User: What surface does this 94-residue minibinder cover on its target, the MaoC-like domain-containing protein from Aneurinibacillus?

Target: MQVGTELPPLEKPPITRMQLIKFAGASGDFNPIHTVESVAQEAALGGVIAHGMLIMGFAGQALATWVPRASIKKFGVRFSAITRPGDQITVRGQLTAKEETDEGTFIKIKLQAVDQKGEVKVKGMCEALLPRA

Starting binder: SRLVARQLRIAGRLFMDLLREFEPESARNIVRASIRKYLRRYPPGSREARRLRRLLRFLERVARRAERRVRAGRPIDFDAVYDEVMAFVERLIR

Predicted structure:
């Protein structure tokens, strides 16, 4: 695997309102803009919006398919845009650095969560130290 | 009116909710879209429209300040920003 390699994307099914309700319970984030349609409409959001942490979870899930969790040294994400019920998220990643060191193979990965229209919802990065072969 | 006062409070609280989850620029953009939707209800020269536009300009300044702080590697003081935002909202309502 060489710098510039695109990692296998994680494709999620369309987000549902039930998924947001379940995530509110699991996360403890009960802000009603995520689950109560009237509150989201009153805030002129056009409807409930997904928790940012849900989309971060998709990014983390994809990352776990690319590298061993124990090898991850840094993982950071930035939330760029609202995700809504019906949006279909794909997490894409690309190897941006690779360096052999005394401690193993150091790599950097750039990742994005994008919707069905190509709008970027999350941008992130990962640094990992893989054991020497 | 009672409606615009409620909208101003909602927009202020929404901005703070978003600022905790999103980059300041994203929080600004989302709340701008929300305020623009509120503005559609009012004539352009109305008192309500002027108050909403004043809030939007204020929140844009707050977001830019927060963005500079984040770029400098400093944490956002969310409690201080919340107090500042909601104090401004209440001044607009009076």

Model: Its first two helices and their connecting loop cover the target's E42 to L45 stretch, a polar patch at D29 and N31, and a strand and loop running from R78 to I82. Every structure and outcome here is computed, and none comes from a binding measurement.

User: What do K37A and Y38W do to the binder?

Model: Together they are predicted to diminish binding. W38 still rests against target A43 and A44 but lacks the tyrosine's hydrogen bond to the E42 backbone, while A37 hardly reaches target A44. Either mutation could be responsible. The starting binder remains the parent sequence, the best so far and the basis for the next variant.

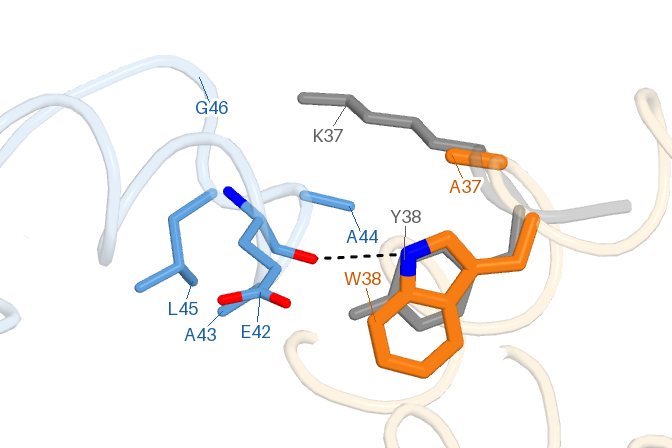
Binder Y38W and K37A beside target E42 to G46, with old side chains gray, new ones orange and target residues blue. Dashes in these pictures mark polar contacts in a single prediction; the text counts only contacts that most of the models share.

User: What about L14Y?

Model: The predicted loss is large. L14 lies against target L45, and with tyrosine there the binder has no reliable placement. A bulkier, more polar side chain may fit this hydrophobic spot poorly.

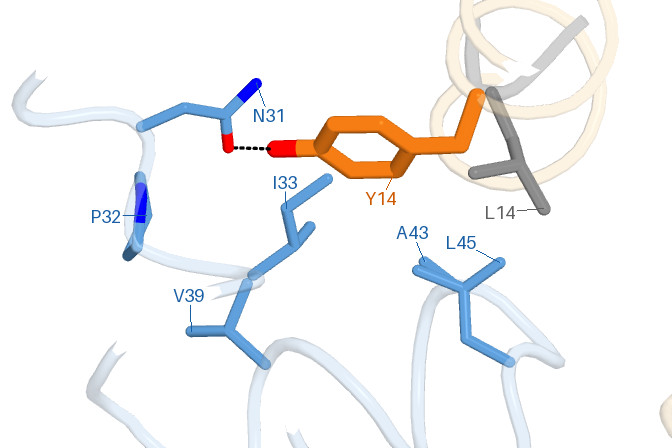
Binder L14Y near target I33, A43 and L45.

User: And R6K with E21W?

Model: This variant is predicted to diminish binding sharply. K6 preserves the salt bridge to target E42. W21 trades a position near the like-charged target D29 for contact with M53 and F79, while binder S26 loses its hydrogen bond to the F79 backbone. These contacts do not readily explain so large a loss.

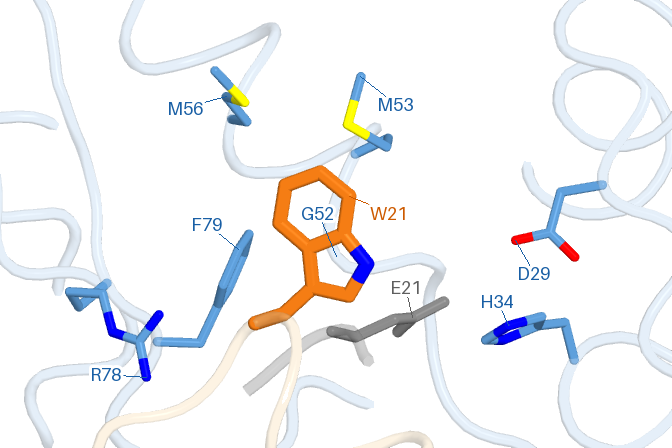
Binder E21W near target D29, M53 and F79.

User: How do I30T and R41D fare?

Model: They give a predicted gain, and both enter the parent sequence. I30 sat against target I82, whereas T30 only grazes L45 and I82. Position 41, also on the binder's second helix, has no lasting target contact either way. Binder F22 now meets target I82, and the hydrogen bond to target F79's backbone passes from binder S26 to the E23 backbone. The binder may settle differently, but neither mutation can take sole credit.

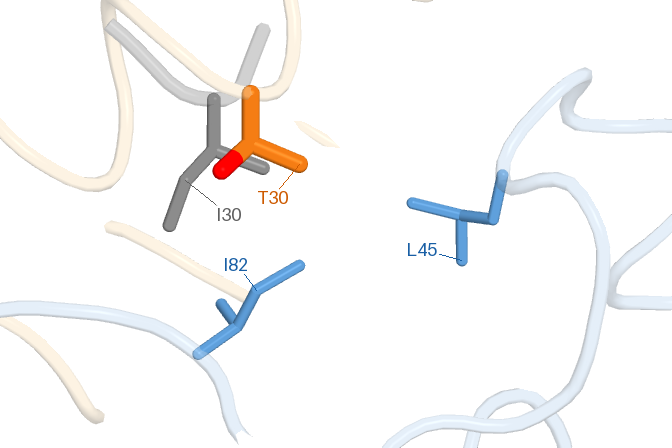
Binder I30T near target L45 and I82.

User: What happens with D17E?

Model: Predicted binding diminishes. Glutamate keeps the hydrogen bond to target N31, but binder E21 loses its bond to target H34, and binder F22 leaves target G52. The longer side chain may nudge the first helix out of position.

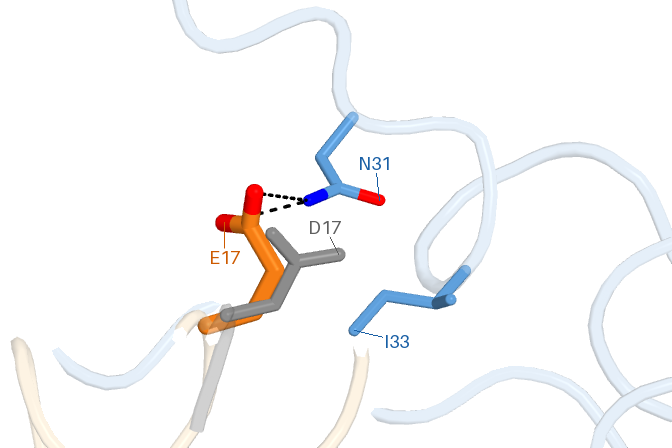
Binder D17E beside target N31 and I33.

User: And K37T?

Model: Predicted binding is essentially unchanged, so the parent sequence keeps K37. Threonine leans on target A44 as lysine did, although binder S34 loses its hydrogen bond to that residue's backbone. The lysine's charge seems dispensable.

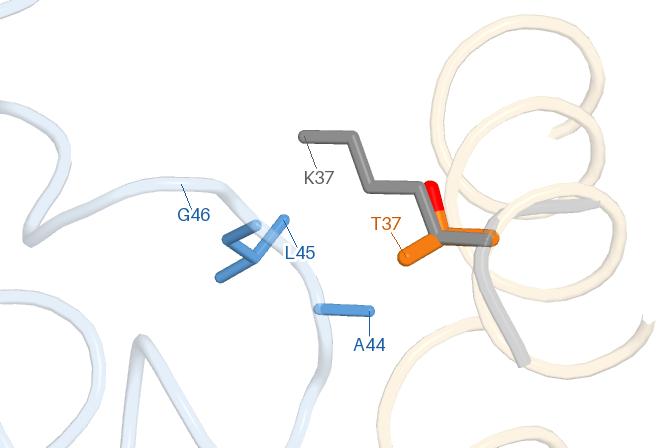
Binder K37T beside target A44, L45 and G46.

User: What comes of L18Q with K37H?

Model: A large predicted loss. In the parent sequence, L18 brushes target I33 and I49, and K37 touches target A44; the variant cannot be placed with confidence. Polar glutamine may suit those isoleucines poorly, but histidine could also contribute.

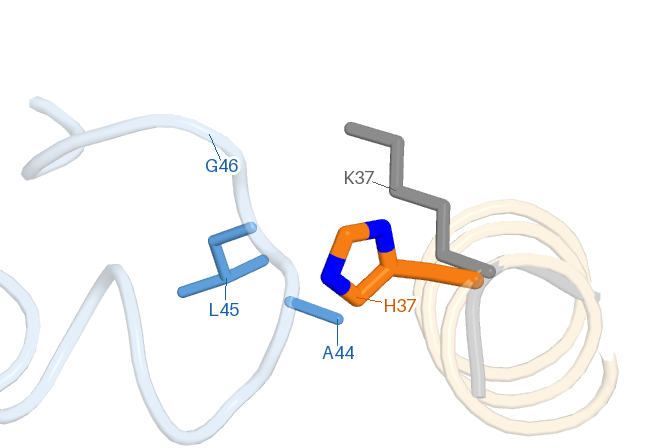
Binder K37H near target A44 to G46, with the variant overlaid on the parent sequence's pose.

User: What does S34G do?

Model: It is predicted to diminish binding greatly. S34 hydrogen-bonds to the backbone of target A43 and A44, whereas glycine only skims A44. Binder R6 and Y38 also lose packing against target E42 and A43, respectively. The serine hydroxyl probably anchors the second helix, which glycine may also loosen.

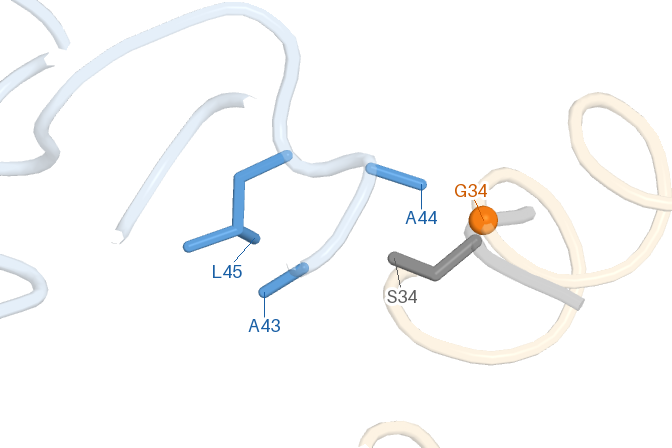
Binder S34G beside target A43, A44 and L45.

User: How about R6M and L14G?

Model: The pair brings a large predicted loss, with no dependable binding pose. Methionine cannot reproduce R6's salt bridge to target E42, and glycine has no side chain to replace L14 against target I33 and L45. Either absence could unseat the first helix.

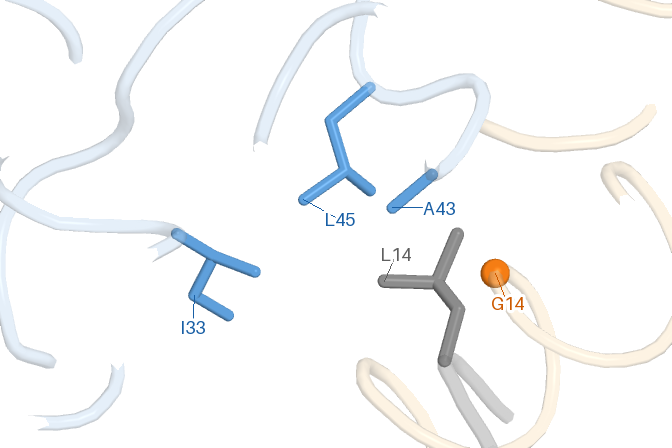
Binder L14G near target I33, A43 and L45.

User: And L18Y with E21D?

Model: Predicted binding diminishes steeply, and the binder's placement becomes uncertain. Despite lying near target D29, E21 hydrogen-bonds to target H34 and the G52 backbone. Aspartate may be too short to do the same, or tyrosine too large for L18's place beside target I33 and I49.

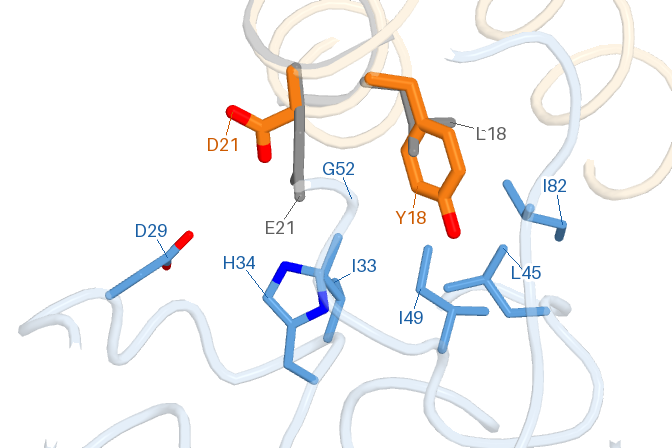
Binder E21D and L18Y near target I33, H34, I49 and G52, overlaid on the parent sequence's pose.

User: What about L18P and E21Y at those positions?

Model: The predicted loss is again large, with no clear pose. Proline in place of L18 could distort the first helix, while tyrosine replaces E21's hydrogen-bonding carboxylate with a bulky ring. Their effects cannot be separated.

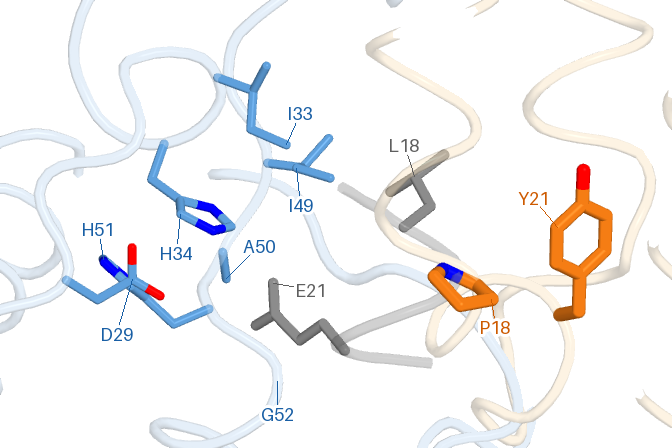
Binder E21Y and L18P near target I33, H34, I49 and G52, overlaid on the parent sequence's pose.

User: How does E21T with Y38H fare?

Model: It is predicted to diminish binding substantially, and no trustworthy pose emerges. The shorter replacements may miss the hydrogen bonds that E21 makes to target H34 and G52, and that Y38 makes to the target's E42 backbone.

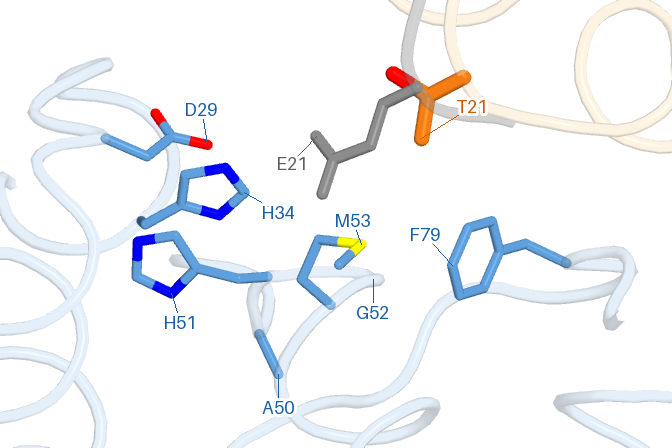
Binder E21T near target D29, H34 and G52.

User: And F22N with Y38I?

Model: A large loss is predicted, leaving the binding pose unresolved. F22 lies against target G52, F79 and I82, a nonpolar surface that asparagine probably covers poorly. Isoleucine also lacks Y38's hydroxyl for bonding to the target's E42 backbone, so both mutations may matter.

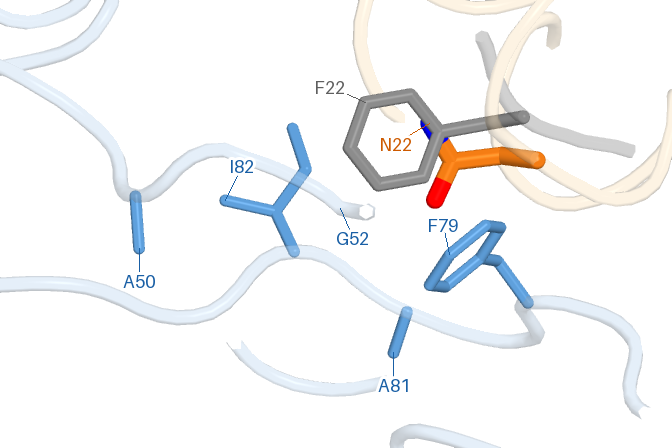
Binder F22N near target G52, F79 and I82.

User: What does D17S do?

Model: It gives a predicted loss. Serine hydrogen-bonds to target N31 just as aspartate does, so the contacts leave this unexplained. Since glutamate also falls short, aspartate's particular combination of length and charge may count.

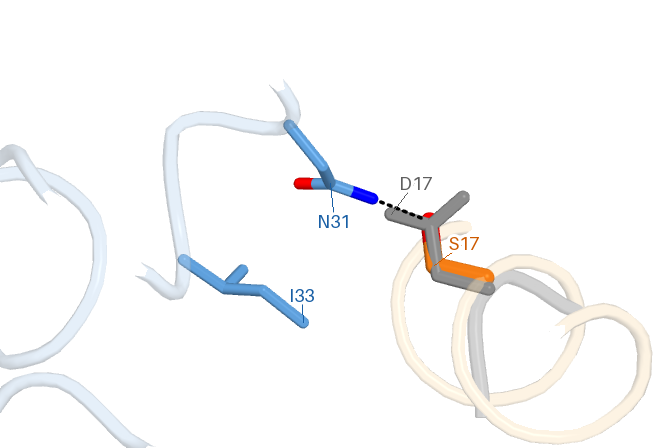
Binder D17S beside target N31 and I33.

User: What about E23N and S34V?

Model: Together they are predicted to diminish binding sharply. In the binder's loop, N23 stays against target F79 but gives up the salt bridge to R78, which pairs with binder E25 instead. V34 touches target A44 without serine's hydrogen bonds to the backbone. The S34G result makes valine a plausible cause, though this variant does not isolate it.

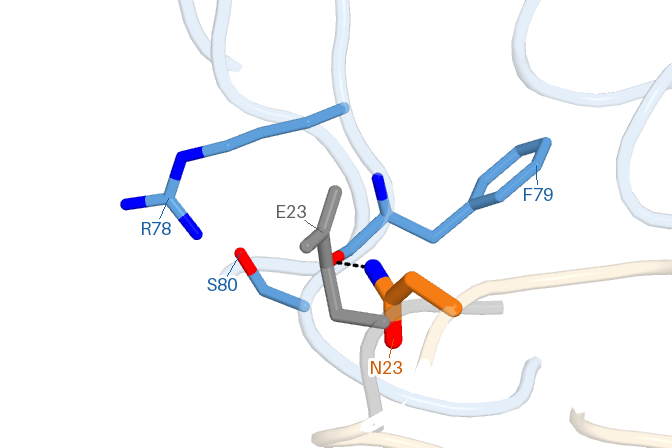
Binder E23N beside target R78, F79 and S80.

User: And S26V with A33R?

Model: Together they are predicted to boost binding, and both join the parent sequence. S26 only grazed target F79 to I82, whereas valine nestles against S80 and I82. Binder T30 also closes on I82, and K37 hydrogen-bonds to the target's A44 backbone, though F22 leaves target G52. Better nonpolar packing may explain the gain, but R33 could contribute despite having no stable target contact.

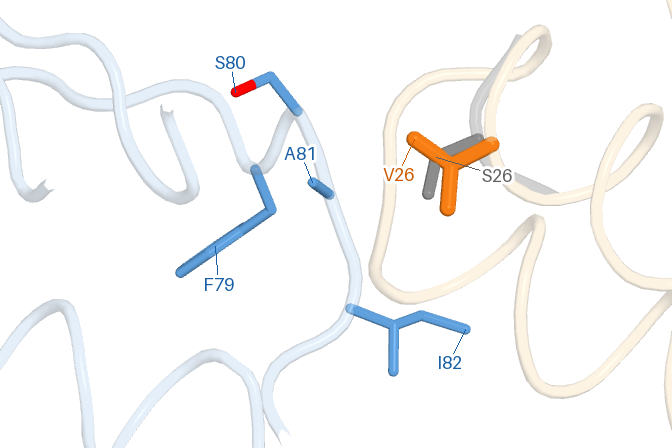
Binder S26V beside target F79 to I82.

User: How do S34A and K37M compare?

Model: They bring a predicted loss. A34 makes only faint contact with target A43 and A44, M37 stays against A44, and both positions lose their hydrogen bonds to the target backbone. Binder Y38 also slips off target A43. This fits a role for the serine hydroxyl, although methionine's share is unknown.

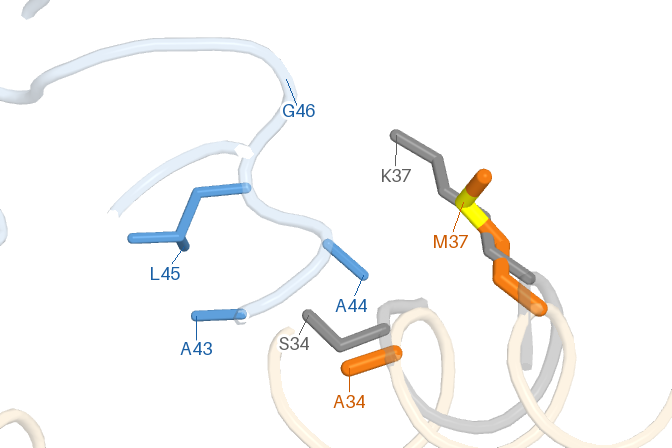
Binder S34A and K37M beside target A43 to G46.

User: What happens with E23G?

Model: It is predicted to boost binding, and G23 becomes part of the parent sequence. Glycine gives up E23's contacts, including the salt bridge to target R78 and the backbone hydrogen bond with F79. Meanwhile, binder L14 gains contact with target I33, F22 shifts from target A81 and I82 toward I49 and G52, and V26 leaves I82. A more flexible loop may let the first helix seat better. This also suggests that losing E23's salt bridge is not what hurts the E23N and S34V variant.

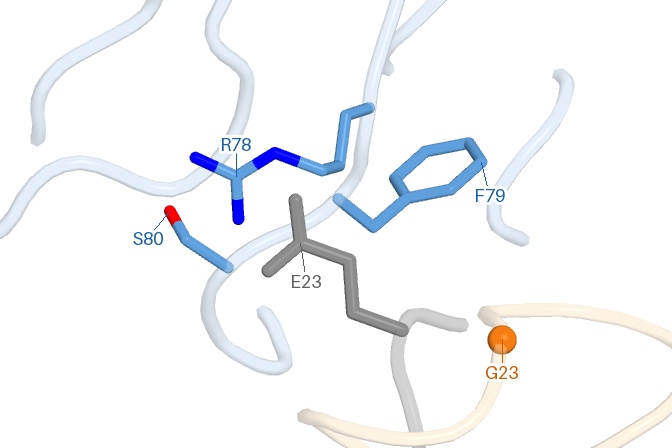
Binder E23G near target R78, F79 and S80.

User: And V26T with Y38W?

Model: Predicted binding diminishes. T26 exchanges valine's packing against target F79, S80 and A81 for a hydrogen bond to the F79 backbone, and binder E25 loses contact with target S80. W38 again covers target A43 and A44 without bonding to the E42 backbone. Both variants containing Y38W lose ground, but each carries another mutation.

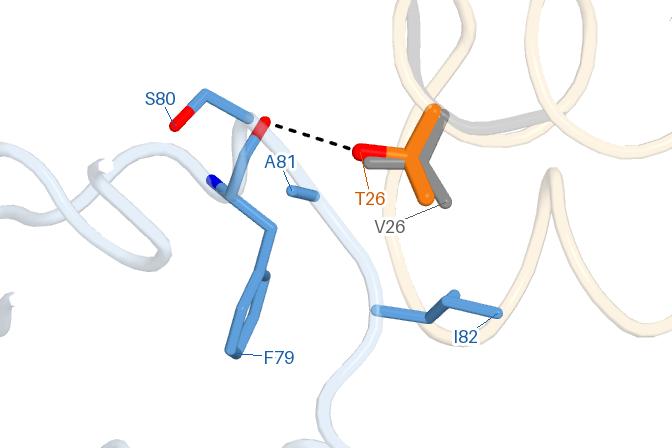
Binder V26T beside target F79, S80 and A81.

User: Which design is best overall?

Model: The one carrying S26V, I30T, A33R, R41D and E23G, which shows a large predicted gain over the start and a confidently modelled interface.

Final binder: SRLVARQLRIAGRLFMDLLREFGPEVARNTVRRSIRKYLRDYPPGSREARRLRRLLRFLERVARRAERRVRAGRPIDFDAVYDEVMAFVERLIR

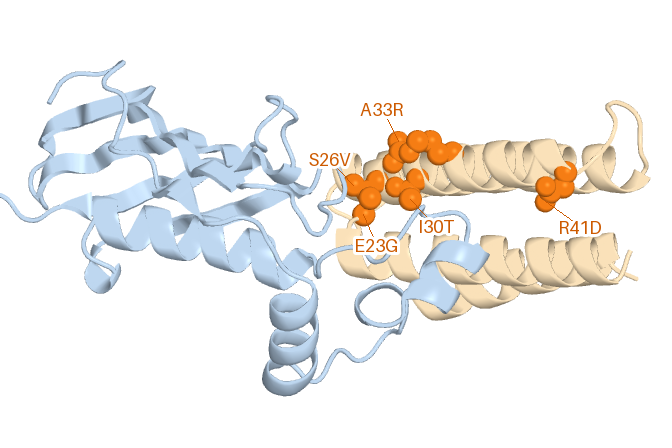
The whole final complex, with the target pale blue, the binder pale orange and side chains that differ from the start as orange spheres.

User: What does this target want from a binder?

Model: The predictions favor nonpolar side chains of fitting size: binder L14 against target I33 and L45, F22 against target I49, H51, G52 and F79, and V26 against target F79 to A81. Binder I10 adds packing on target E42 and A43, though no variant tests it.

Around these, they favor polar groups with suitable reach. Binder D17 bonds to target N31, E21 to target H34 and the G52 backbone, and S34 and Y38 to the target backbone from E42 to A44. Binder R6 and E25 form salt bridges with target E42 and R78, respectively. Single mutations support L14, D17 and S34 most directly; the other preferences rest on paired mutations or contacts alone.

Binder position 37 tolerates threonine, and loop position 23 does better with glycine than with a salt-bridging glutamate. The predictions argue against tyrosine at 14, glutamate or serine at 17, and removing the hydroxyl at 34, and more tentatively against replacing L18, E21, F22 or Y38.